# Nanobody substitutions against the Fe-S cluster assembly protein HesB

The target is the Fe-S cluster assembly protein HesB from Actinomadura.

Target sequence: MLTLTDDAVTAISAMIAKPELPPRSGLRIAPREDDPESFFLILTSDPAPDDHVIDENGARIFLEPRAAKALADKSLHVRADGGGAIAFTLT

Starting nanobody, numbered sequentially along its chain: QVQLVESGGGVVQPGRSLRLSCAASGSFSYSNAVGWYRQAPGKQRELVASISNVGDITNYADSVKGRFTISRDNSKNTMYLQMNSLKPEDTAVYYCYADAWELRRGGPSEEVYYWGQGTQVTVSS

Structure prediction before any mutation:
Amino acid sequence: MLTLTDDAVTAISAMIAKPELPPRSGLRIAPREDDPESFFLILTSDPAPDDHVIDENGARIFLEPRAAKALADKSLHVRADGGGAIAFTLT
Amino acid sequence: QVQLVESGGGVVQPGRSLRLSCAASGSFSYSNAVGWYRQAPGKQRELVASISNVGDITNYADSVKGRFTISRDNSKNTMYLQMNSLKPEDTAVYYCYADAWELRRGGPSEEVYYWGQGTQVTVSS
Repeated sequence: MLTLTDDAVTAISAMIAKPELPPRSGLRIAPREDDPESFFLILTSDPAPDDHVIDENGARIFLEPRAAKALADKSLHVRADGGGAIAFTLT
Repeated sequence: QVQLVESGGGVVQPGRSLRLSCAASGSFSYSNAVGWYRQAPGKQRELVASISNVGDITNYADSVKGRFTISRDNSKNTMYLQMNSLKPEDTAVYYCYADAWELRRGGPSEEVYYWGQGTQVTVSS
């Protein structure tokens, strides 16, 4: 199963806790159809019916089933770059 | 990949209205935000309006606030820009866009933009 680092939990939980977002919001990861090494990562208001759900201390991740399989041995990290932008990485 | 097609442009008199539509091949659900840019002759492309995928958070350029309204219909995979009280300054090619974060197994994520071909809006007497 995909794991979240402490930095990822902190950043993702803060991102989705914003009051203007629906209460079940999370980050959805789904594979790119034309590039199996790439994934779309987007905010969404609910998981899709077959999504695998990770909820770690309010950091919610929704994994499309193919993404869940492909990323089962990976860790999701979050880094802030020097400009304050957020970048996600898999290791 | 996402392909975007704009429609609804045309020539109108000042003070009139137009509604632009943007239809996507694929789903806007793979986008963090969708919206509209415009580019007038000799000027840089500028943001007009955007709407987030979640929470329907809107953002408008100051020059269009109160006159333009962005909306979307996820059941039709289409977004709209209602443009009221049009002014000659609104004359431009209007492009719809969608953005997403793309994540690779071995590198940092990137923000990626998808653009339509543009539709001309001309406001003239």

All structures and outcomes here come from computation, and none is an experimental measurement.

## Y30V+L103H

Q: How does the starting nanobody respond to Y30V in CDR1 with L103H in CDR3?

A: The variant is a poorer predicted binder. Originally, Tyr30 rests on target Phe40, while Leu103 lies against target Phe88, Thr89 and Leu90 and makes backbone hydrogen bonding with Phe39. The variant has no reliable pose. Losing the aromatic ring or putting polar histidine in a greasy site could each be responsible.

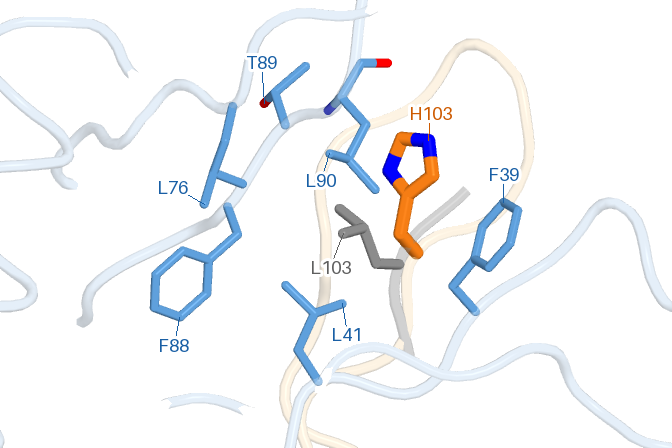
L103H near target Phe39, Phe88 and Leu90, with the old side chain gray, the new one orange and target residues blue. Dashes in these pictures mark polar contacts in a single prediction; some don't hold up in repeat predictions, and the text doesn't count them.

## N32Y+G55F

Q: What if N32Y and G55F bring aromatic rings into CDR1 and CDR2?

A: The calculation disfavors the pair. In the starting design, Asn32 touches target Ile42 and hydrogen-bonds to the Leu43 backbone, and Gly55 grazes the target's Glu20–Pro22 loop. The variant cannot be placed with confidence, perhaps because the rings need more room than these positions offer.

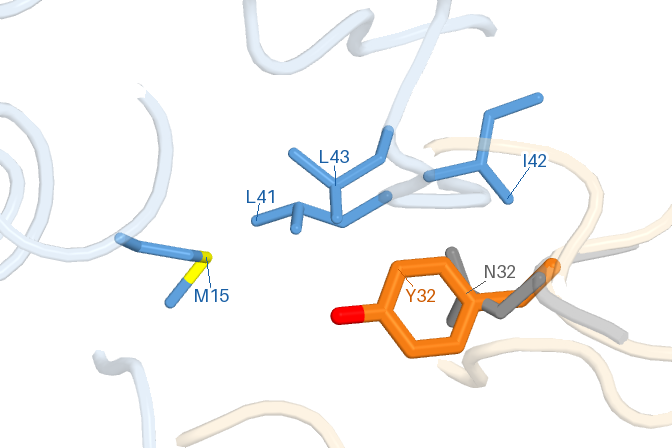
N32Y near target Leu41, Ile42 and Leu43, with the variant laid onto the earlier design's pose.

## E102L+R104K

Q: How do the CDR3 substitutions E102L+R104K fare?

A: They are expected to enhance affinity, and the variant becomes the running best. Leu102 trades glutamate's salt bridge with target Arg32 for packing against that residue, and still touches Phe40. Lys104 only skims the target, giving up arginine's salt bridge to Asp35 and hydrogen bond to Ser38. Between them, Leu103 now reaches target Ile29 and Leu76. Nonpolar packing may be worth more here than the charge pairs.

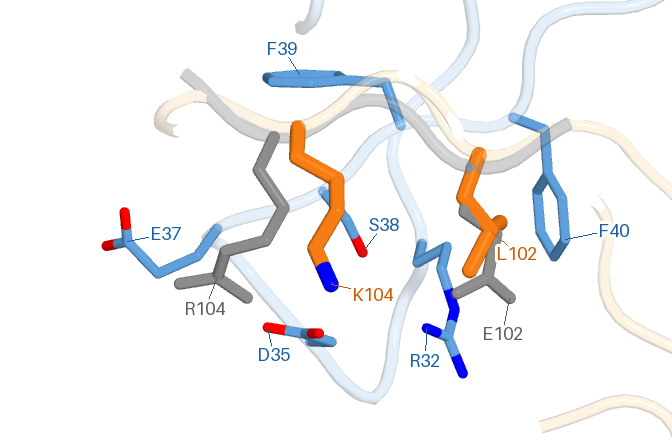
E102L+R104K near target Arg32, Asp35, Ser38 and Phe40.

## L103Q+G107W

Q: What follows from L103Q+G107W, both in CDR3?

A: The variant is predicted to bind more weakly than the running best. Gln103 keeps the backbone bond to target Phe39 and the contact with Leu90, but loses Ile29, Leu76 and Phe88. Trp107, like the glycine before it, hardly meets the target. A polar amide probably suits leucine's hydrophobic site poorly.

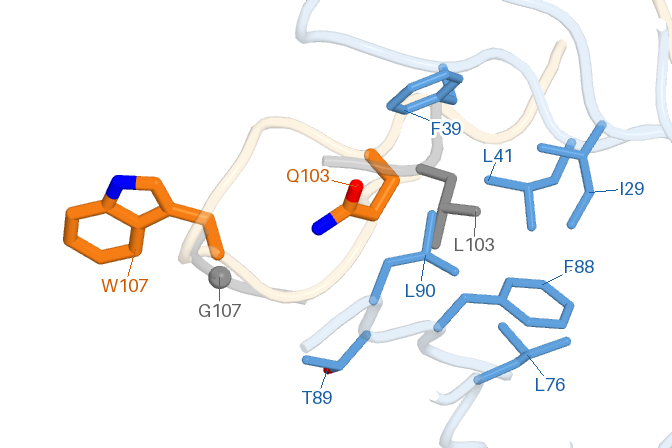
L103Q+G107W near target Ile29, Leu76, Phe88 and Leu90.

## G55W+W101Y

Q: And G55W in CDR2 together with W101Y in CDR3?

A: This combination is expected to reduce affinity. Trp101 sits against target Met15 and Leu41 and pairs with the Leu41 backbone. In the variant the pose shifts: Tyr101 meets target Ala87 instead, Trp55 reaches Ala14, and the nanobody's Tyr30 takes over the Leu41 pairing. Asn53 also loses its bond to target Leu43. The new arrangement seems not to repay these losses.

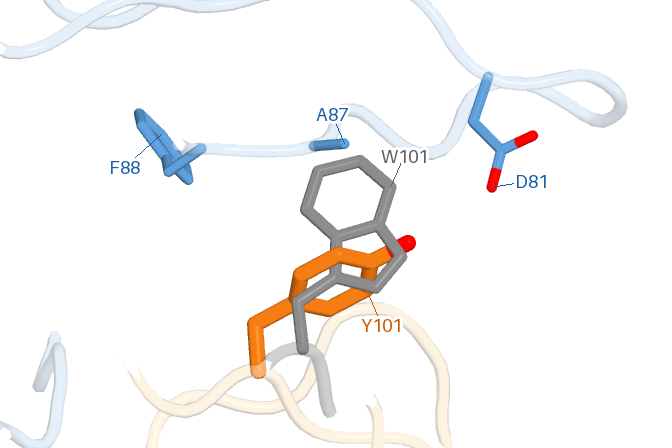
W101Y near target Asp81, Ala87 and Phe88, with the old binder laid onto the new pose.

## Y30L+N32A

Q: What happens when CDR1 receives Y30L+N32A?

A: The result is a poorer predicted binder, with no dependable pose. In the running best, Tyr30 covers target Phe40 and Ile42, while Asn32 only brushes Leu41 through Leu43. The ring at 30 or the amide at 32 may help seat the nanobody, but the paired change cannot tell us which.

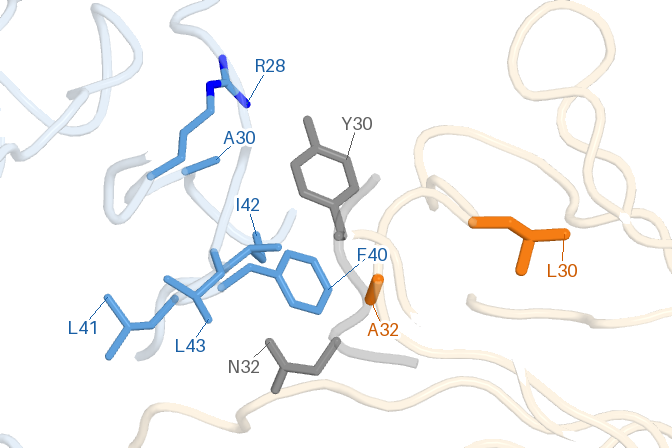
Y30L+N32A near target Phe40, Ile42 and Leu43, with the variant laid onto the earlier design's pose.

## S31R+L103Y

Q: How does S31R in CDR1 with L103Y in CDR3 compare with the running best?

A: It is disfavored by the calculation. Arg31 stays peripheral, as serine was. Tyr103 keeps its backbone bond to target Phe39, lies on Thr89 and Leu90, and adds a hydrogen bond to the Leu90 backbone. Yet it gives up Ile29, Leu76 and Phe88, suggesting that the added bond does not replace leucine's hydrophobic fit.

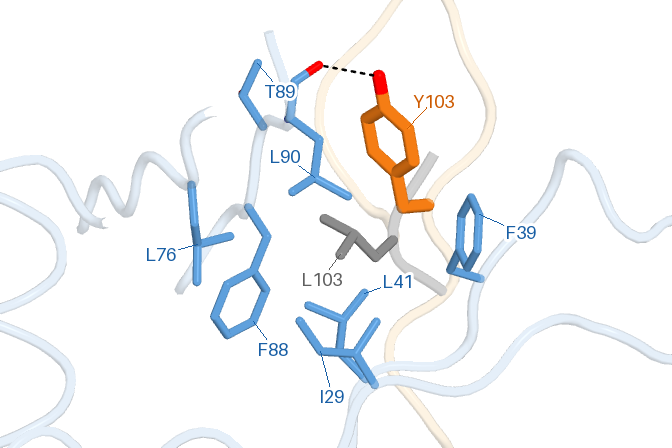
L103Y near target Leu76, Phe88, Thr89 and Leu90.

## L103F+K104N

Q: What is the effect of the adjacent CDR3 substitutions L103F+K104N?

A: Predicted binding is much weaker, and no convincing pose emerges. The variant replaces both the well-packed Leu103 and Lys104, which lightly touches target Glu37, Ser38 and Leu90. Phenylalanine's bulk or the loss of positive charge near Glu37 could contribute, though neither is tested alone.

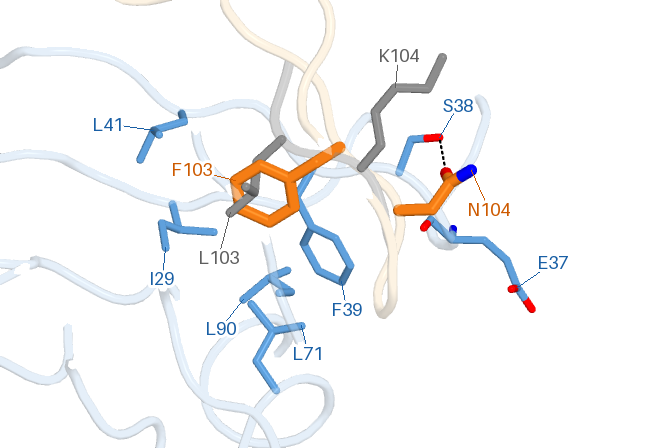
L103F+K104N near target Glu37, Ser38, Phe39 and Leu90.

## S52L+W101L

Q: Where do S52L in CDR2 and W101L in CDR3 lead?

A: They give a far better predicted binder, which becomes the running best. Position 52 has no stable target contact before or after. Leu101 preserves tryptophan's backbone pairing and packing with target Leu41, and exchanges Met15 for Phe88. The nanobody's Asn32 gains a bond to the Leu41 backbone, and Leu103 now touches that residue too. The smaller side chain at 101 may let the loops settle closer, although an indirect effect of Leu52 remains possible.

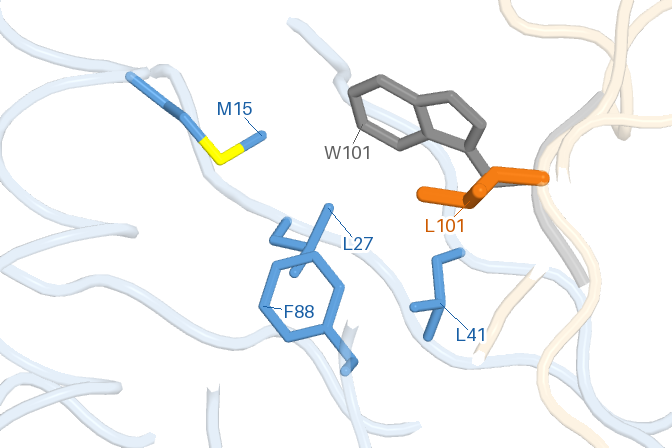
W101L near target Met15, Leu27, Leu41 and Phe88.

## G55R+R105W

Q: How does G55R in CDR2 fare alongside R105W in CDR3?

A: The pair is expected to reduce affinity. Trp105 spreads over target Glu37, Phe39, Leu71, Lys74 and Leu90, but lacks arginine's salt bridge and backbone bond to Glu37. Arg55 touches target Pro22 and loses glycine's backbone bond to Ser45, while Asn53's bond to target Leu43 also goes. The wider packing apparently fails to offset these polar losses.

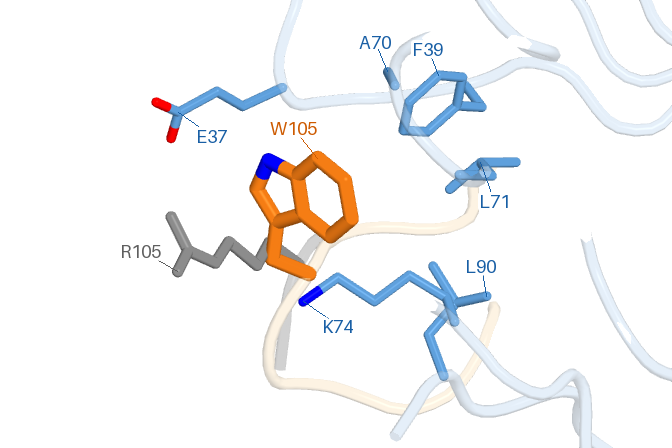
R105W near target Glu37, Phe39, Leu71, Lys74 and Leu90.

## L103F+S109D

Q: What does the calculation make of L103F+S109D in CDR3?

A: It strongly disfavors them, and the pose is uncertain. In the running best, Leu103 nestles among target Leu41, Phe88 and Leu90, and Ser109 lies against Phe88 and hydrogen-bonds to its backbone. Aspartate brings a charge and cannot donate a hydrogen bond as serine's hydroxyl can. That may matter, as may the larger ring at 103.

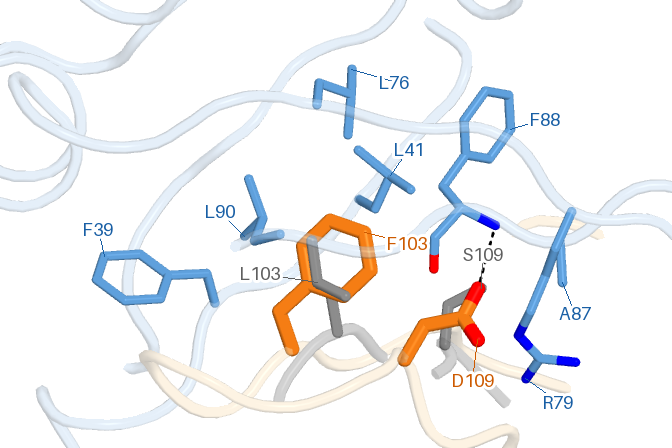
L103F+S109D near target Leu41, Ala87, Phe88 and Leu90.

## L101W+L102E

Q: What if L101W+L102E restores the starting residues at these CDR3 positions?

A: The variant is predicted to bind far more weakly. Trp101 adds target Met15 to leucine's contacts, and Glu102 regains the Arg32 salt bridge while still touching Phe40. The contacts alone do not explain the drop. Since Leu52 and Lys104 remain, the comparison supports the leucine pair without separating its members.

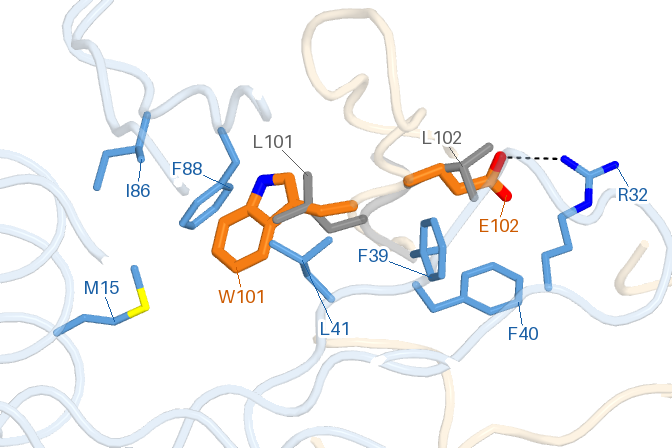
L101W+L102E near target Met15, Arg32, Phe40, Leu41 and Phe88.

## L101T+L103P

Q: How does CDR3 respond to L101T+L103P?

A: Expected affinity falls sharply, and no trustworthy pose is found. Leu101 and Leu103 pair with the backbones of target Leu41 and Phe39, respectively, and both touch Leu41 and Phe88. Proline has no backbone NH to donate, and threonine offers less nonpolar surface, so both pairing and packing probably suffer.

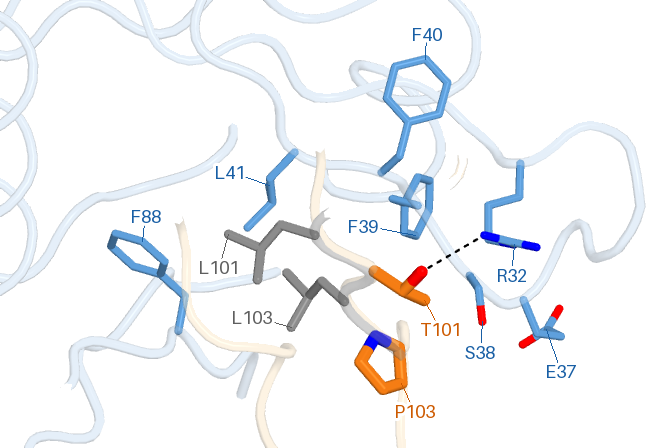
L101T+L103P near target Phe39, Phe40, Leu41 and Phe88.

## N32R+L103M

Q: What comes of N32R in CDR1 with L103M in CDR3?

A: This is a much poorer predicted binder. Met103 retains leucine's contacts and adds target Leu76 and Thr89. Arg32 of the nanobody, however, makes no lasting contact, whereas asparagine hydrogen-bonds to the backbones of target Leu41 and Leu43. That loss is the likelier cause, though it is not isolated.

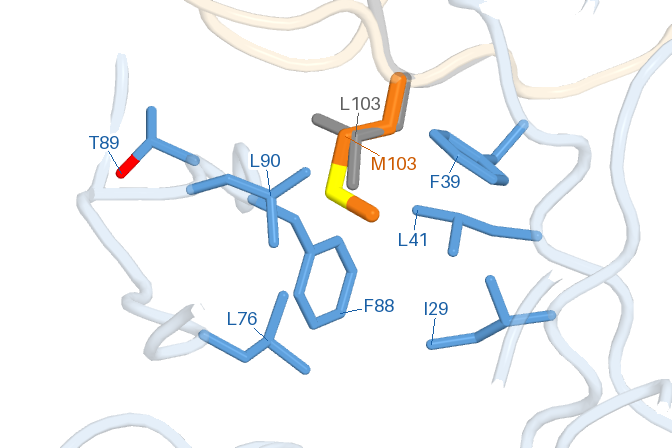
L103M near target Leu41, Leu76, Phe88, Thr89 and Leu90.

## Y30H+A100V

Q: What about Y30H in CDR1 with A100V in CDR3?

A: The variant is predicted to bind more tightly and becomes the running best. Both positions rest on target Phe40 before and after, and Leu101 loses its contact with target Phe88. The contacts offer no clear reason for the gain. Histidine keeps a flat ring and valine adds nonpolar bulk, which together may fit Phe40 better.

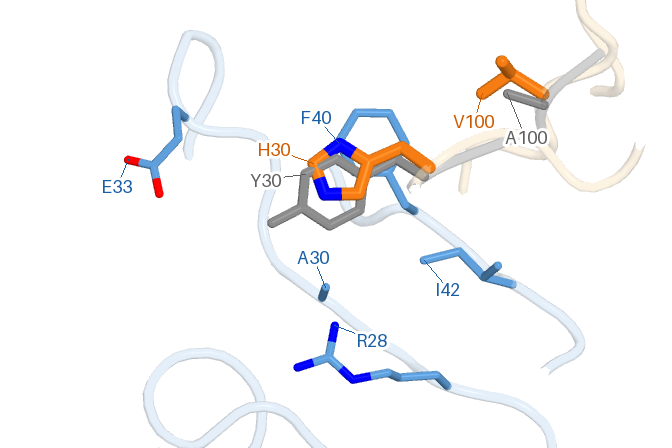
Y30H+A100V near target Arg28, Ala30, Phe40 and Ile42.

## N32W+L103I

Q: How do N32W in CDR1 and L103I in CDR3 perform?

A: The calculation disfavors them. Ile103 keeps leucine's contacts and adds target Thr89. Trp32 packs against target Met15, Leu27, Leu41, Leu43 and Phe88, but forfeits asparagine's hydrogen bonds, and Gly55 loses its bond to target Ser45. A small polar residue at 32 may suit this backbone edge better than a large ring.

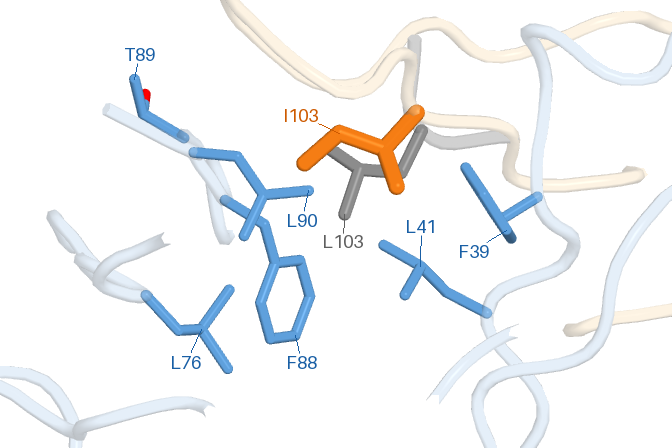
L103I near target Leu41, Phe88, Thr89 and Leu90.

## L103F+P108I

Q: What results from L103F+P108I in CDR3?

A: Binding is predicted to be weaker. Phe103 keeps leucine's contacts and extends its packing to target Phe39, Leu76 and Thr89, so the ring can be accommodated. Ile108 rests on Thr89, which proline only grazes, and Gly107 gains backbone pairing with target Leu90. These additions leave the outcome unexplained, though crowding or the loss of proline's rigidity could play a part.

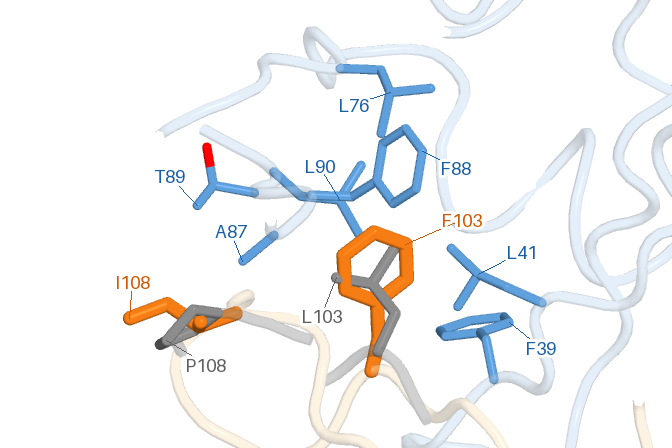
L103F+P108I near target Phe39, Leu76, Phe88, Thr89 and Leu90.

## The overall best design

The best design carries Y30H+S52L+A100V+W101L+E102L+R104K. It is a far better predicted binder than the starting nanobody, and its interface is modelled with confidence.

Final sequence: QVQLVESGGGVVQPGRSLRLSCAASGSFSHSNAVGWYRQAPGKQRELVASILNVGDITNYADSVKGRFTISRDNSKNTMYLQMNSLKPEDTAVYYCYADVLLLKRGGPSEEVYYWGQGTQVTVSS

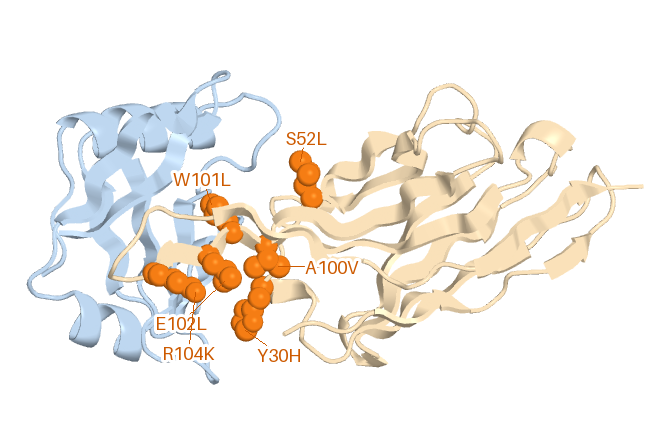
The final complex, with the target pale blue, the nanobody pale orange and side chains that differ from the start as orange spheres.

## What this target wants from a binder

The predictions favor a CDR3 that pairs with the target's backbone: nanobody positions 101, 103, 105 and 109 meet target Leu41, Phe39, Glu37 and Phe88, respectively. They favor medium-sized nonpolar side chains at its center, with Leu101 on target Leu41, Leu102 on Arg32 and Phe40, and Leu103 among Leu41, Phe88 and Leu90. Target Phe40 is also covered by a ring at nanobody position 30, best seen as histidine paired with Val100.

Around this core, the calculation favors keeping polar anchors. Asn32 and Asn53 bond to the target backbone around Leu41 and Leu43, Arg105 forms a salt bridge with target Glu37, and Ser109 bonds to Phe88. In CDR2, Val54 lies on target Leu21, Leu43 and Thr44, beside the small Gly55.

The predictions argue against restoring the Trp101 and Glu102 pair, placing bulky residues at 55, or trading the anchors for broader packing. Every variant that replaces Leu103 or Asn32 is disfavored. Because all substitutions come in pairs, these preferences are firmer for the combinations than for any single residue.